The target was a DUF2132 domain-containing protein from a Flavobacteriales bacterium, and the sequence used may represent a single domain of it. Its binding site was largely helical, with a hydrophobic patch bordered by charged side chains.

Target sequence: MKRKTLVVMILELVEEYGWKELSELTRVSTFRKSPDFTTSLKYLHKTPSAKKKVEDLYFKMVTEKDSGNSIAVFSSVACEVYL

Starting design, an 84-residue minibinder: SEEEEIISGAISMAIRIHDFLEDLKEEIEKIIEERGEGSEEGRILKEFYRVLKKLIERLEKVLEILVRIRREERRRAREREREQ

A model of the two together, with the target as the first chain:
């Protein structure tokens, strides 16, 4: 998966939850210990299990926003990740 | 709000630039692998590759700042909505 796709996922997850809650929800301590995009992207690029947790949480968040009555524009990036 | 739209435009543009720089970095890496690192051309390309890596990192810091700003704007908007 391209670093571009991870950038968008992390950007939206951090905007929604913040670094601390993101770390708790994914069980990835890097987000709490080194709360910045560069360190997090490097870690996720090298760590498939952590990347999977981020992807799963991202998809859950997008799905819940759709159920919450928002006409959510599905990110074309999220569609690329699952296709 | 007008502020959120401006911030969102900047974030969108920064993401597109980030994607371009990552793609360029990958293409430069391929050329370095093909030509070998021992040539003068390979050394110049490696220096540019290091510059690209640093530029990408700085752009990621810019994105972090813009996301923080947009998060605050969205929080304020939600508070205004609740007060009505």
């Amino acid at each position: 998966m391209k670093r571009k796709t991870l950038v968008v996922m992390i950007l939206e997850l951090v905007e929604e939850y913040g670094w601390k809650e993101l770390s708790e929800l994914t069980r990835v301590s890097t987000f709490r210990k080194s709360p910045d995009f560069t360190t997090s992207l490097k870690y996720l690029h090298k760590t498939p299990s952590a990347k999977k947790k981020v992807e799963d949480l991202y998809f859950k968040m997008v799905t819940e926003k759709d159920s919450g009555n928002s006409i959510a524009v599905f990110s074309s990036v999220a569609c690329e990740v699952y296709l | 709000s007008e502020e959120e739209e401006i911030i969102s435009g900047a974030i969108s543009m920064a993401i597109r630039i980030h994607d371009f720089l990552e793609d360029l970095k990958e293409e430069i890496e391929k050329i370095i692998e093909e030509r070998g690192e021992g040539s003068e051309e390979g050394r110049i390309l490696k220096e540019f590759y290091r510059v690209l890596k640093k530029l990408i990192e700085r752009l990621e810091k810019v994105l972090e700042i813009l996301v923080r700003i947009r998060r605050e704007e969205r929080r304020r908007a939600r508070e205004r909505e609740r007060e009505q």

The binder approached the site with two helices. The first lay against target Arg3, Lys4, Val7, Val8 and Leu11, while the second reached from Thr38 and Lys42 across Phe37 to Glu15. All structures were computed, and every judgment of binding came from a prediction about the interface, never from a measurement. Each round altered the best design so far, the incumbent, which remained in place unless surpassed.

## Round 1: position 29

Glu29Asp shortened an acidic side chain in the binder's first helix that had no steady contact with the target. The predicted verdict was roughly neutral for binding, and the substitution was not kept. Aspartate made no contact either, and the unchanged charge probably left little for the target to sense.

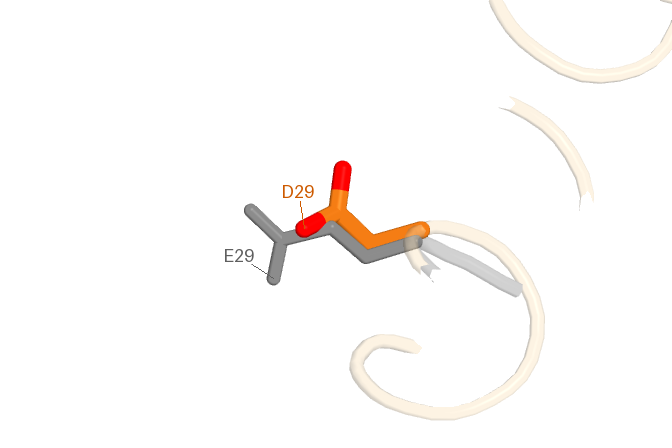
Glu29Asp, with the old side chain gray and the new one orange; target residues, blue in close-ups, are too distant to appear. Each close-up shows one of several predicted models, with close polar atoms joined by dashes; the text follows the consensus of the predictions, so the two can differ.

## Round 2: positions 25 and 53

Lys25Arg and Lys53Met replaced a lysine in each helix, neither in lasting touch with the target. In terms of predicted binding, the pair was an improvement and became the incumbent. The new residues also stayed off the target, so the contacts did not explain the gain.

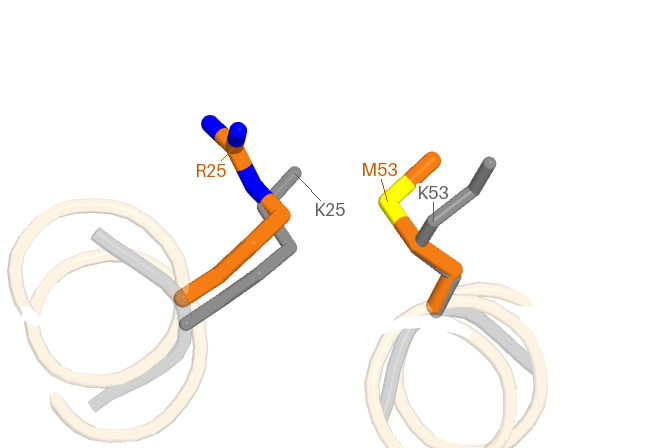
Lys25Arg and Lys53Met, with no target residue close enough to draw.

## Round 3: positions 15, 57 and 64

Ile15Tyr, Glu57Ala and Glu64Asn came together. Ile15 had rested on target Val8 and Leu11, Glu57 had met Thr38 and formed a salt bridge with Lys42, and Glu64 had lain against Asp36 and Phe37. The variant was predicted to bind far worse, and no reliable pose emerged. A bulky ring may have crowded the hydrophobic patch, and alanine could not pair with lysine.

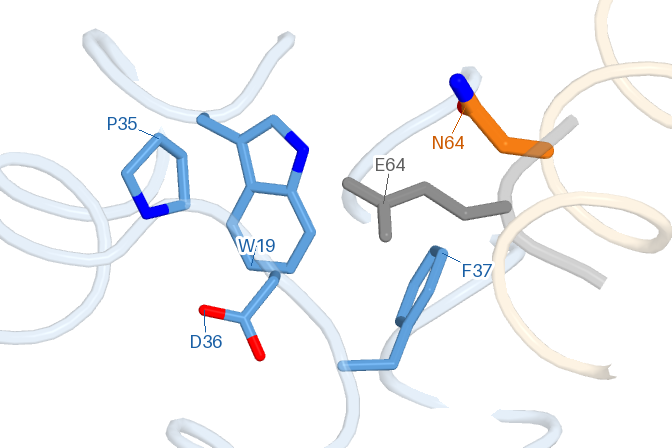
Glu64Asn beside target Trp19, Pro35, Asp36 and Phe37.

## Round 4: positions 19, 22 and 64

Asp19Asn, Glu22Asp and Glu64Met altered residues that touched, respectively, target Lys4, Arg3 (through a salt bridge), and Asp36 and Phe37. Carrying them, the binder was expected to attach much less firmly. Its placement became uncertain. Neutralizing one acid and shortening another plausibly weakened attraction to the target's basic residues.

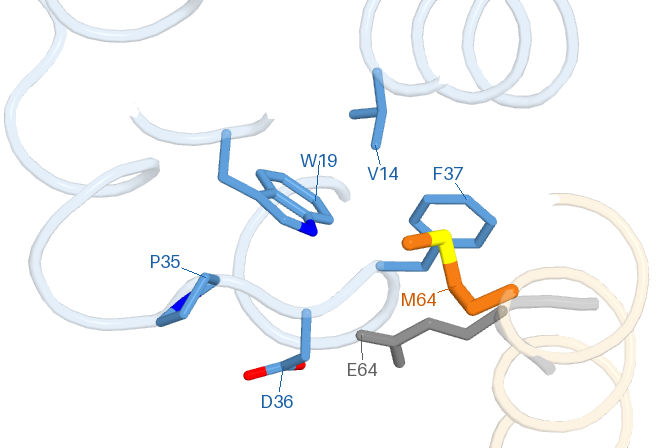
Glu64Met laid onto the earlier pose, near target Val14, Trp19, Pro35, Asp36 and Phe37.

## Round 5: position 64

Glu64Asn alone changed the second-helix residue lying against target Asp36 and Phe37. The binder's predicted grip was thereby loosened. No dependable pose was available to show why, but in this background the shorter, neutral amide apparently could not stand in for glutamate.

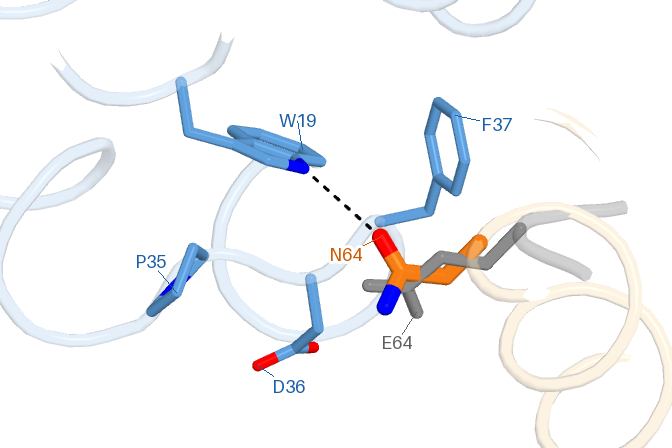
Glu64Asn with target Trp19, Pro35, Asp36 and Phe37.

## Round 6: positions 60 and 71

Glu60Asp was paired with Arg71His. Glu60 had bridged to target Arg3, hydrogen-bonded to Thr38 and touched Leu41, while Arg71 had bonded to the backbone of Glu15. Modeling suggested that the binder lost much of its affinity. It could not be placed with confidence, perhaps because the shorter side chains failed to reach their partners.

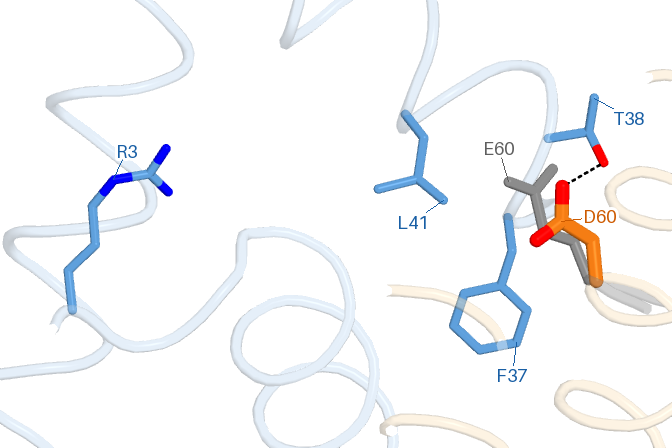
Glu60Asp among target Arg3, Phe37, Thr38 and Leu41.

## Round 7: positions 15, 18 and 19

Ile15Val, His18Met and Asp19Glu changed first-helix residues resting, respectively, on target Val8 and Leu11, on Val7, and on Lys4. The computed verdict was strongly destabilizing for binding, with no trustworthy pose. Two of the substitutions were chemically conservative, which hinted that this face depended on exact shape, although methionine alone might have been responsible.

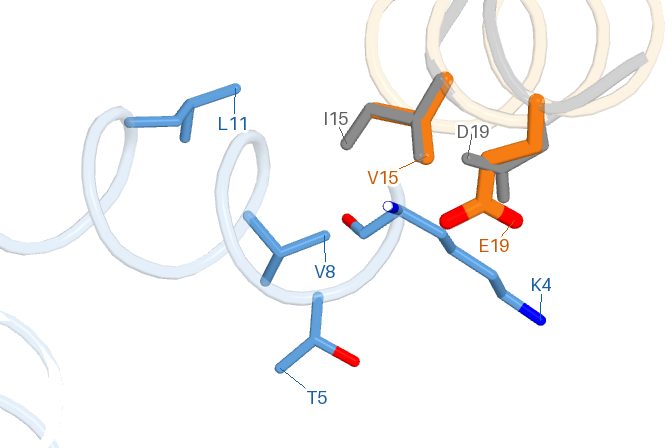
Asp19Glu and Ile15Val laid onto the earlier pose, near target Lys4, Thr5, Val8 and Leu11.

## Round 8: positions 15, 60 and 71

Ile15Val, Glu60Asp and Arg71Tyr altered the binder's contacts with target Val8 and Leu11, with Arg3, Thr38 and Leu41, and with Glu15. In terms of predicted binding, this was a large step backward, and the pose was unresolved. Reduced hydrophobic bulk, a shorter acid and the loss of a positive charge beside Glu15 were all possible causes.

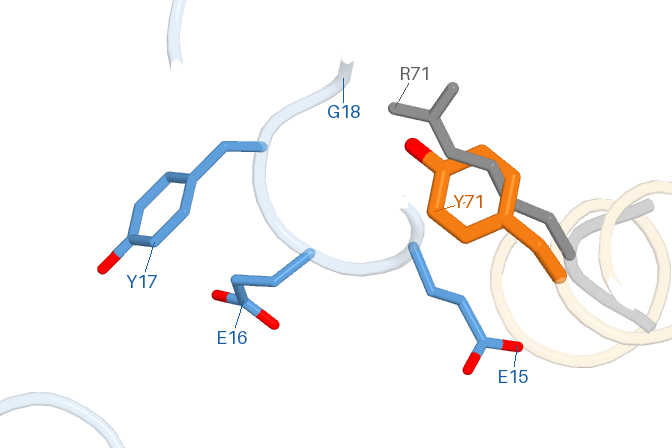
Arg71Tyr laid onto the earlier pose, beside target Glu15, Glu16, Tyr17 and Gly18.

## Round 9: position 47

Glu47Arg reversed a charge in the second helix, at a position without steady target contact. The variant was predicted to bind far better and became the incumbent. Arg47 also stayed clear of the target, but binder Arg70 now packed against Glu15, and binder Glu64 bonded to the Phe37 backbone while sitting close to the like-charged Asp36. The effect was presumably indirect, through the binder's fold or overall charge.

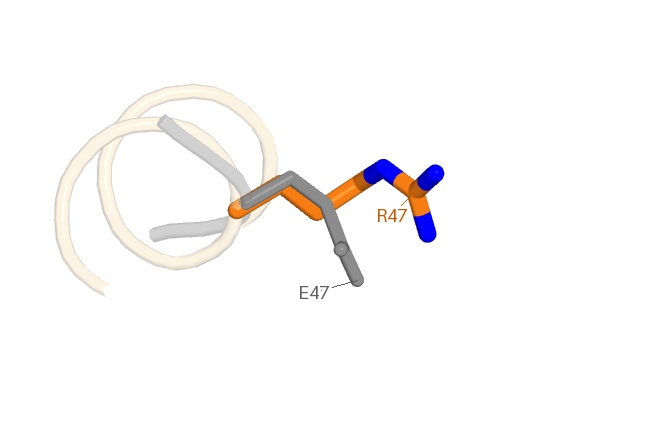
Glu47Arg, with no target residue near enough to show.

## Round 10: position 23

Asp23Arg reversed another charge, in the first helix, where aspartate had no persistent target contact. Carrying it, the binder was expected to attach far less firmly. Arginine found no partner, so direct contacts offered no explanation, but repulsion from the target's nearby basic residues was plausible.

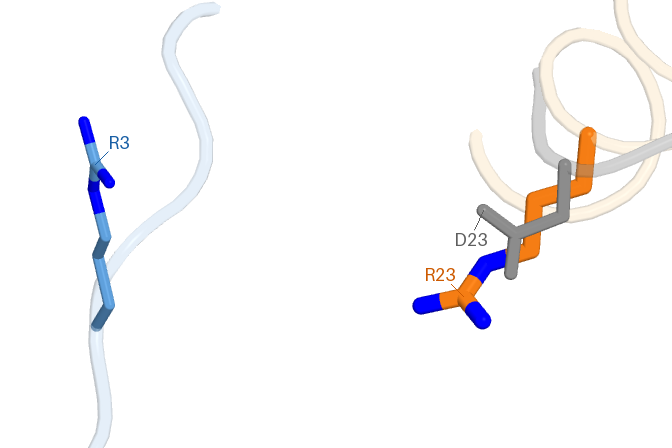
Asp23Arg near target Arg3.

## Round 11: positions 4, 64 and 74

Glu4Leu, Glu64Asn and Arg74Lys were combined. Binder Glu4 had been off the interface, Glu64 had lain against target Asp36 and Phe37, and Arg74 had formed a salt bridge with Glu15. The predicted grip was greatly tightened, and all three substitutions entered the incumbent.

Asn64 packed against target Trp19 and Phe37 and hydrogen-bonded to Trp19 and the Pro35 backbone. Lys74 preserved the salt bridge, and Leu4 made no contact. Elsewhere, binder Glu60 moved from Leu41 to Phe37, and Arg71 gained a bond to the Val14 backbone. An amide can donate hydrogen bonds and escapes repulsion from Asp36, which may have helped. Yet the same substitution had lost in round 5, so any benefit apparently depended on Arg47 or the accompanying changes.

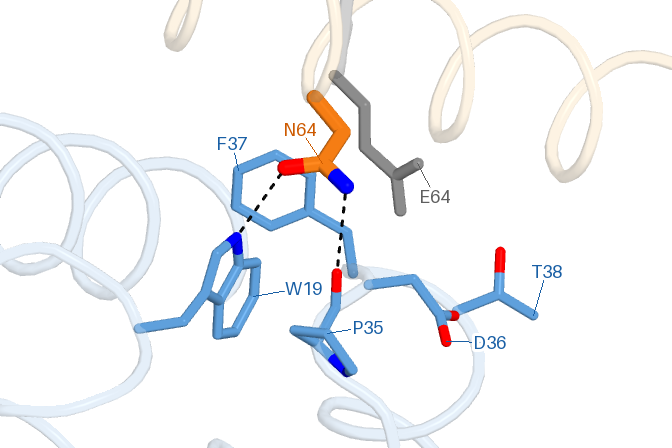
Glu64Asn among target Trp19, Pro35, Asp36, Phe37 and Thr38.

## Round 12: positions 15, 18 and 60

Ile15Val, His18Met and Glu60Thr replaced residues touching, respectively, target Leu11, Val7, and the group of Arg3, Phe37 and Thr38. Modeling suggested a large loss of affinity and gave no firm pose. Threonine, short and uncharged, could not reproduce the salt bridge to Arg3, though the first-helix changes may have contributed.

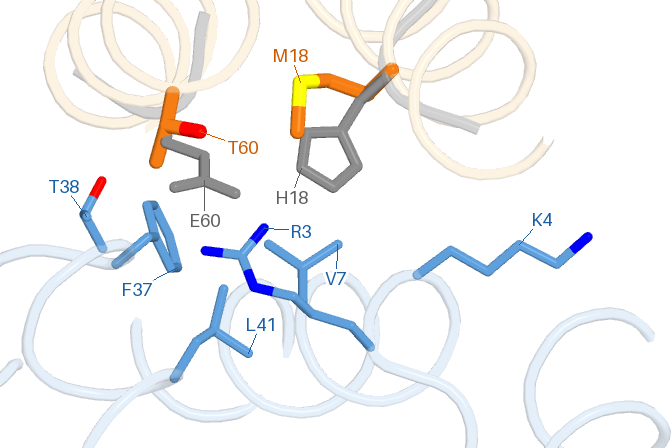
Glu60Thr and His18Met laid onto the earlier pose, with target Arg3, Lys4, Val7, Phe37, Thr38 and Leu41.

## Round 13: positions 22 and 60

Glu22Lys and Glu60Met removed the glutamates that formed salt bridges with target Arg3. The predicted verdict was strongly destabilizing for binding, and the binder's position was left in doubt. Arg3 would have lost its acidic partners and faced a lysine instead, a likely source of repulsion.

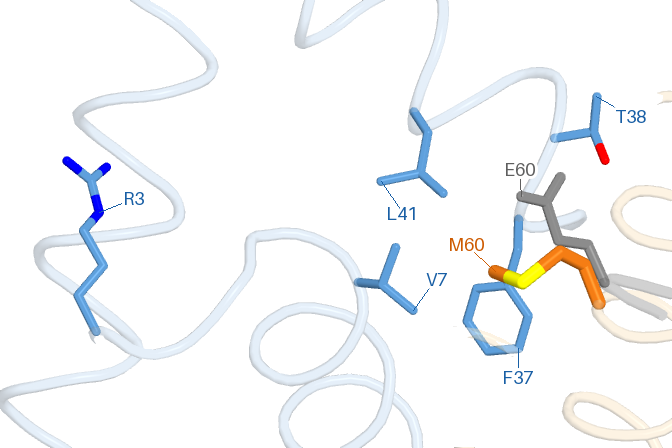
Glu60Met near target Arg3, Val7, Phe37, Thr38 and Leu41.

## Round 14: position 23

Asp23Arg was tried in the current incumbent, where Asp23 formed a salt bridge with target Lys4. In terms of predicted binding, it was a large step backward. Arg23 made no lasting contact, binder Glu26 lost its bridge to Lys2, and binder Glu22 no longer touched Lys4. Added packing on target Val8 and Phe37 evidently did not compensate. As in round 10, positive charge seemed ill suited here.

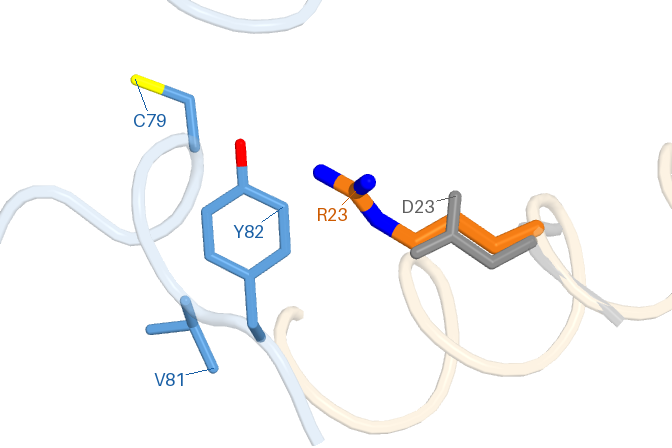
Asp23Arg with the old binder laid onto the new pose, showing target Cys79, Val81 and Tyr82.

## Round 15: positions 57, 70 and 71

Glu57Asp, Arg70Gly and Arg71Leu altered the second helix. Glu57 had touched target Thr38, Arg70 had paired with Glu15, and Arg71 had bonded to the backbone of Val14 and Glu15. The variant was predicted to bind far worse. In a different pose, Asp57 lost contact, Gly70 only grazed target Leu11, and Leu71 lay on Leu11 and Phe37. Hydrophobic packing apparently could not replace the polar anchoring, and glycine may also have weakened the helix.

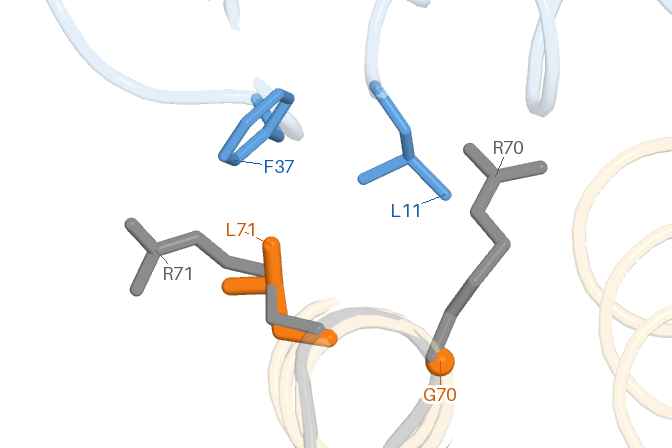
Arg71Leu and Arg70Gly with the old binder laid onto the new pose, near target Leu11 and Phe37.

## Round 16: positions 18, 29 and 60

His18Met, Glu29Asp and Glu60Thr were made together. His18 had rested on target Val7, Glu29 had been free, and Glu60 had engaged Arg3, Phe37 and Thr38. The binder was expected to attach far less firmly, and no credible pose resulted. Since Glu29Asp had been about neutral earlier, suspicion fell on the other two.

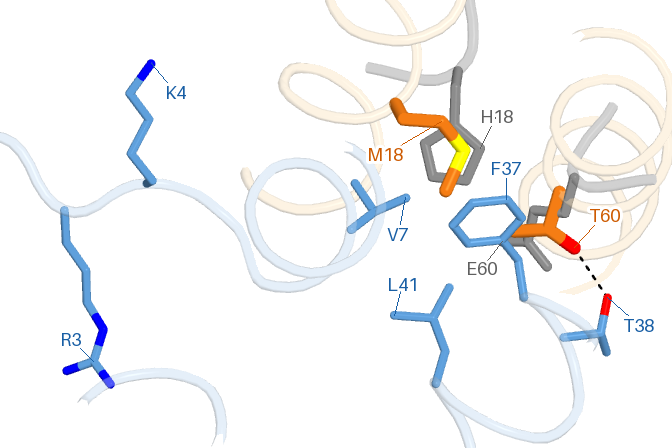
Glu60Thr and His18Met with target Arg3, Lys4, Val7, Phe37, Thr38 and Leu41.

## Round 17: positions 23 and 56

Asp23Arg was joined by Ile56Gln. Asp23 had paired with target Lys4, and Ile56 had only brushed Arg3. The predicted grip was greatly loosened. Neither new residue held a contact, and the salt bridges from binder Asp19 to Lys4 and from binder Glu22 to Arg3 disappeared, despite added packing elsewhere. Arginine again seemed to disturb the surrounding charge pairs.

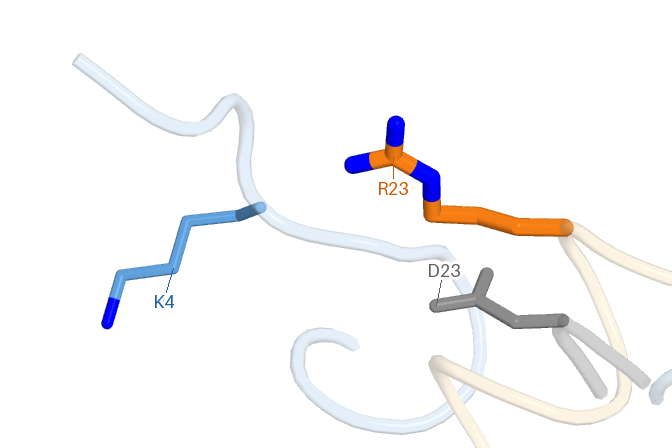
Asp23Arg near target Lys4.

## The resulting design

The best design was that of round 11, carrying Glu4Leu, Lys25Arg, Glu47Arg, Lys53Met, Glu64Asn and Arg74Lys. It was predicted to bind far better than the starting design, with a confidently modeled interface.

Final sequence: SEELEIISGAISMAIRIHDFLEDLREEIEKIIEERGEGSEEGRILKRFYRVLMKLIERLEKVLNILVRIRREEKRRAREREREQ

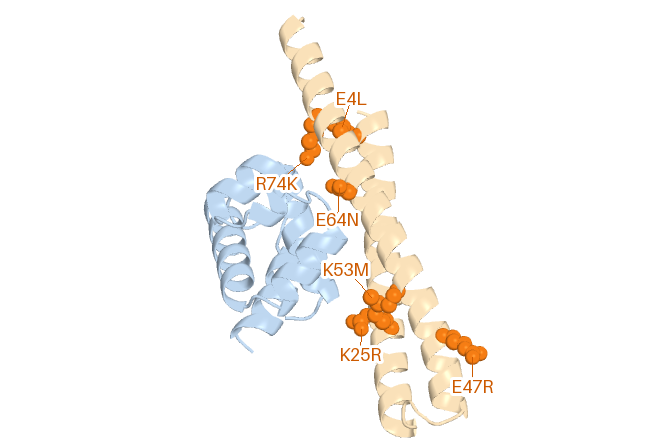
The final complex, target pale blue and binder pale orange, with side chains that differ from the start as orange spheres.

The predictions favored a hydrophobic center, with binder Ile11, Ile15, His18, Leu63 and Val67 covering target Val7, Leu11, Val14 and Phe37. On one side, acids at binder positions 19, 22, 23, 26 and 60 met target Lys2, Arg3 and Lys4. On the other, long basic side chains at 70, 71 and 74 held the region around Glu15. A small amide at 64 suited target Trp19 and Pro35, but only in the later background, and arginine at 47 helped from outside the interface.

The clearest thing to avoid, by these predictions, was arginine at 23. Every variant that replaced Ile15, His18, Glu22, Glu60 or Arg71 also fared far worse, although none of these was changed alone, so their individual importance remained an inference.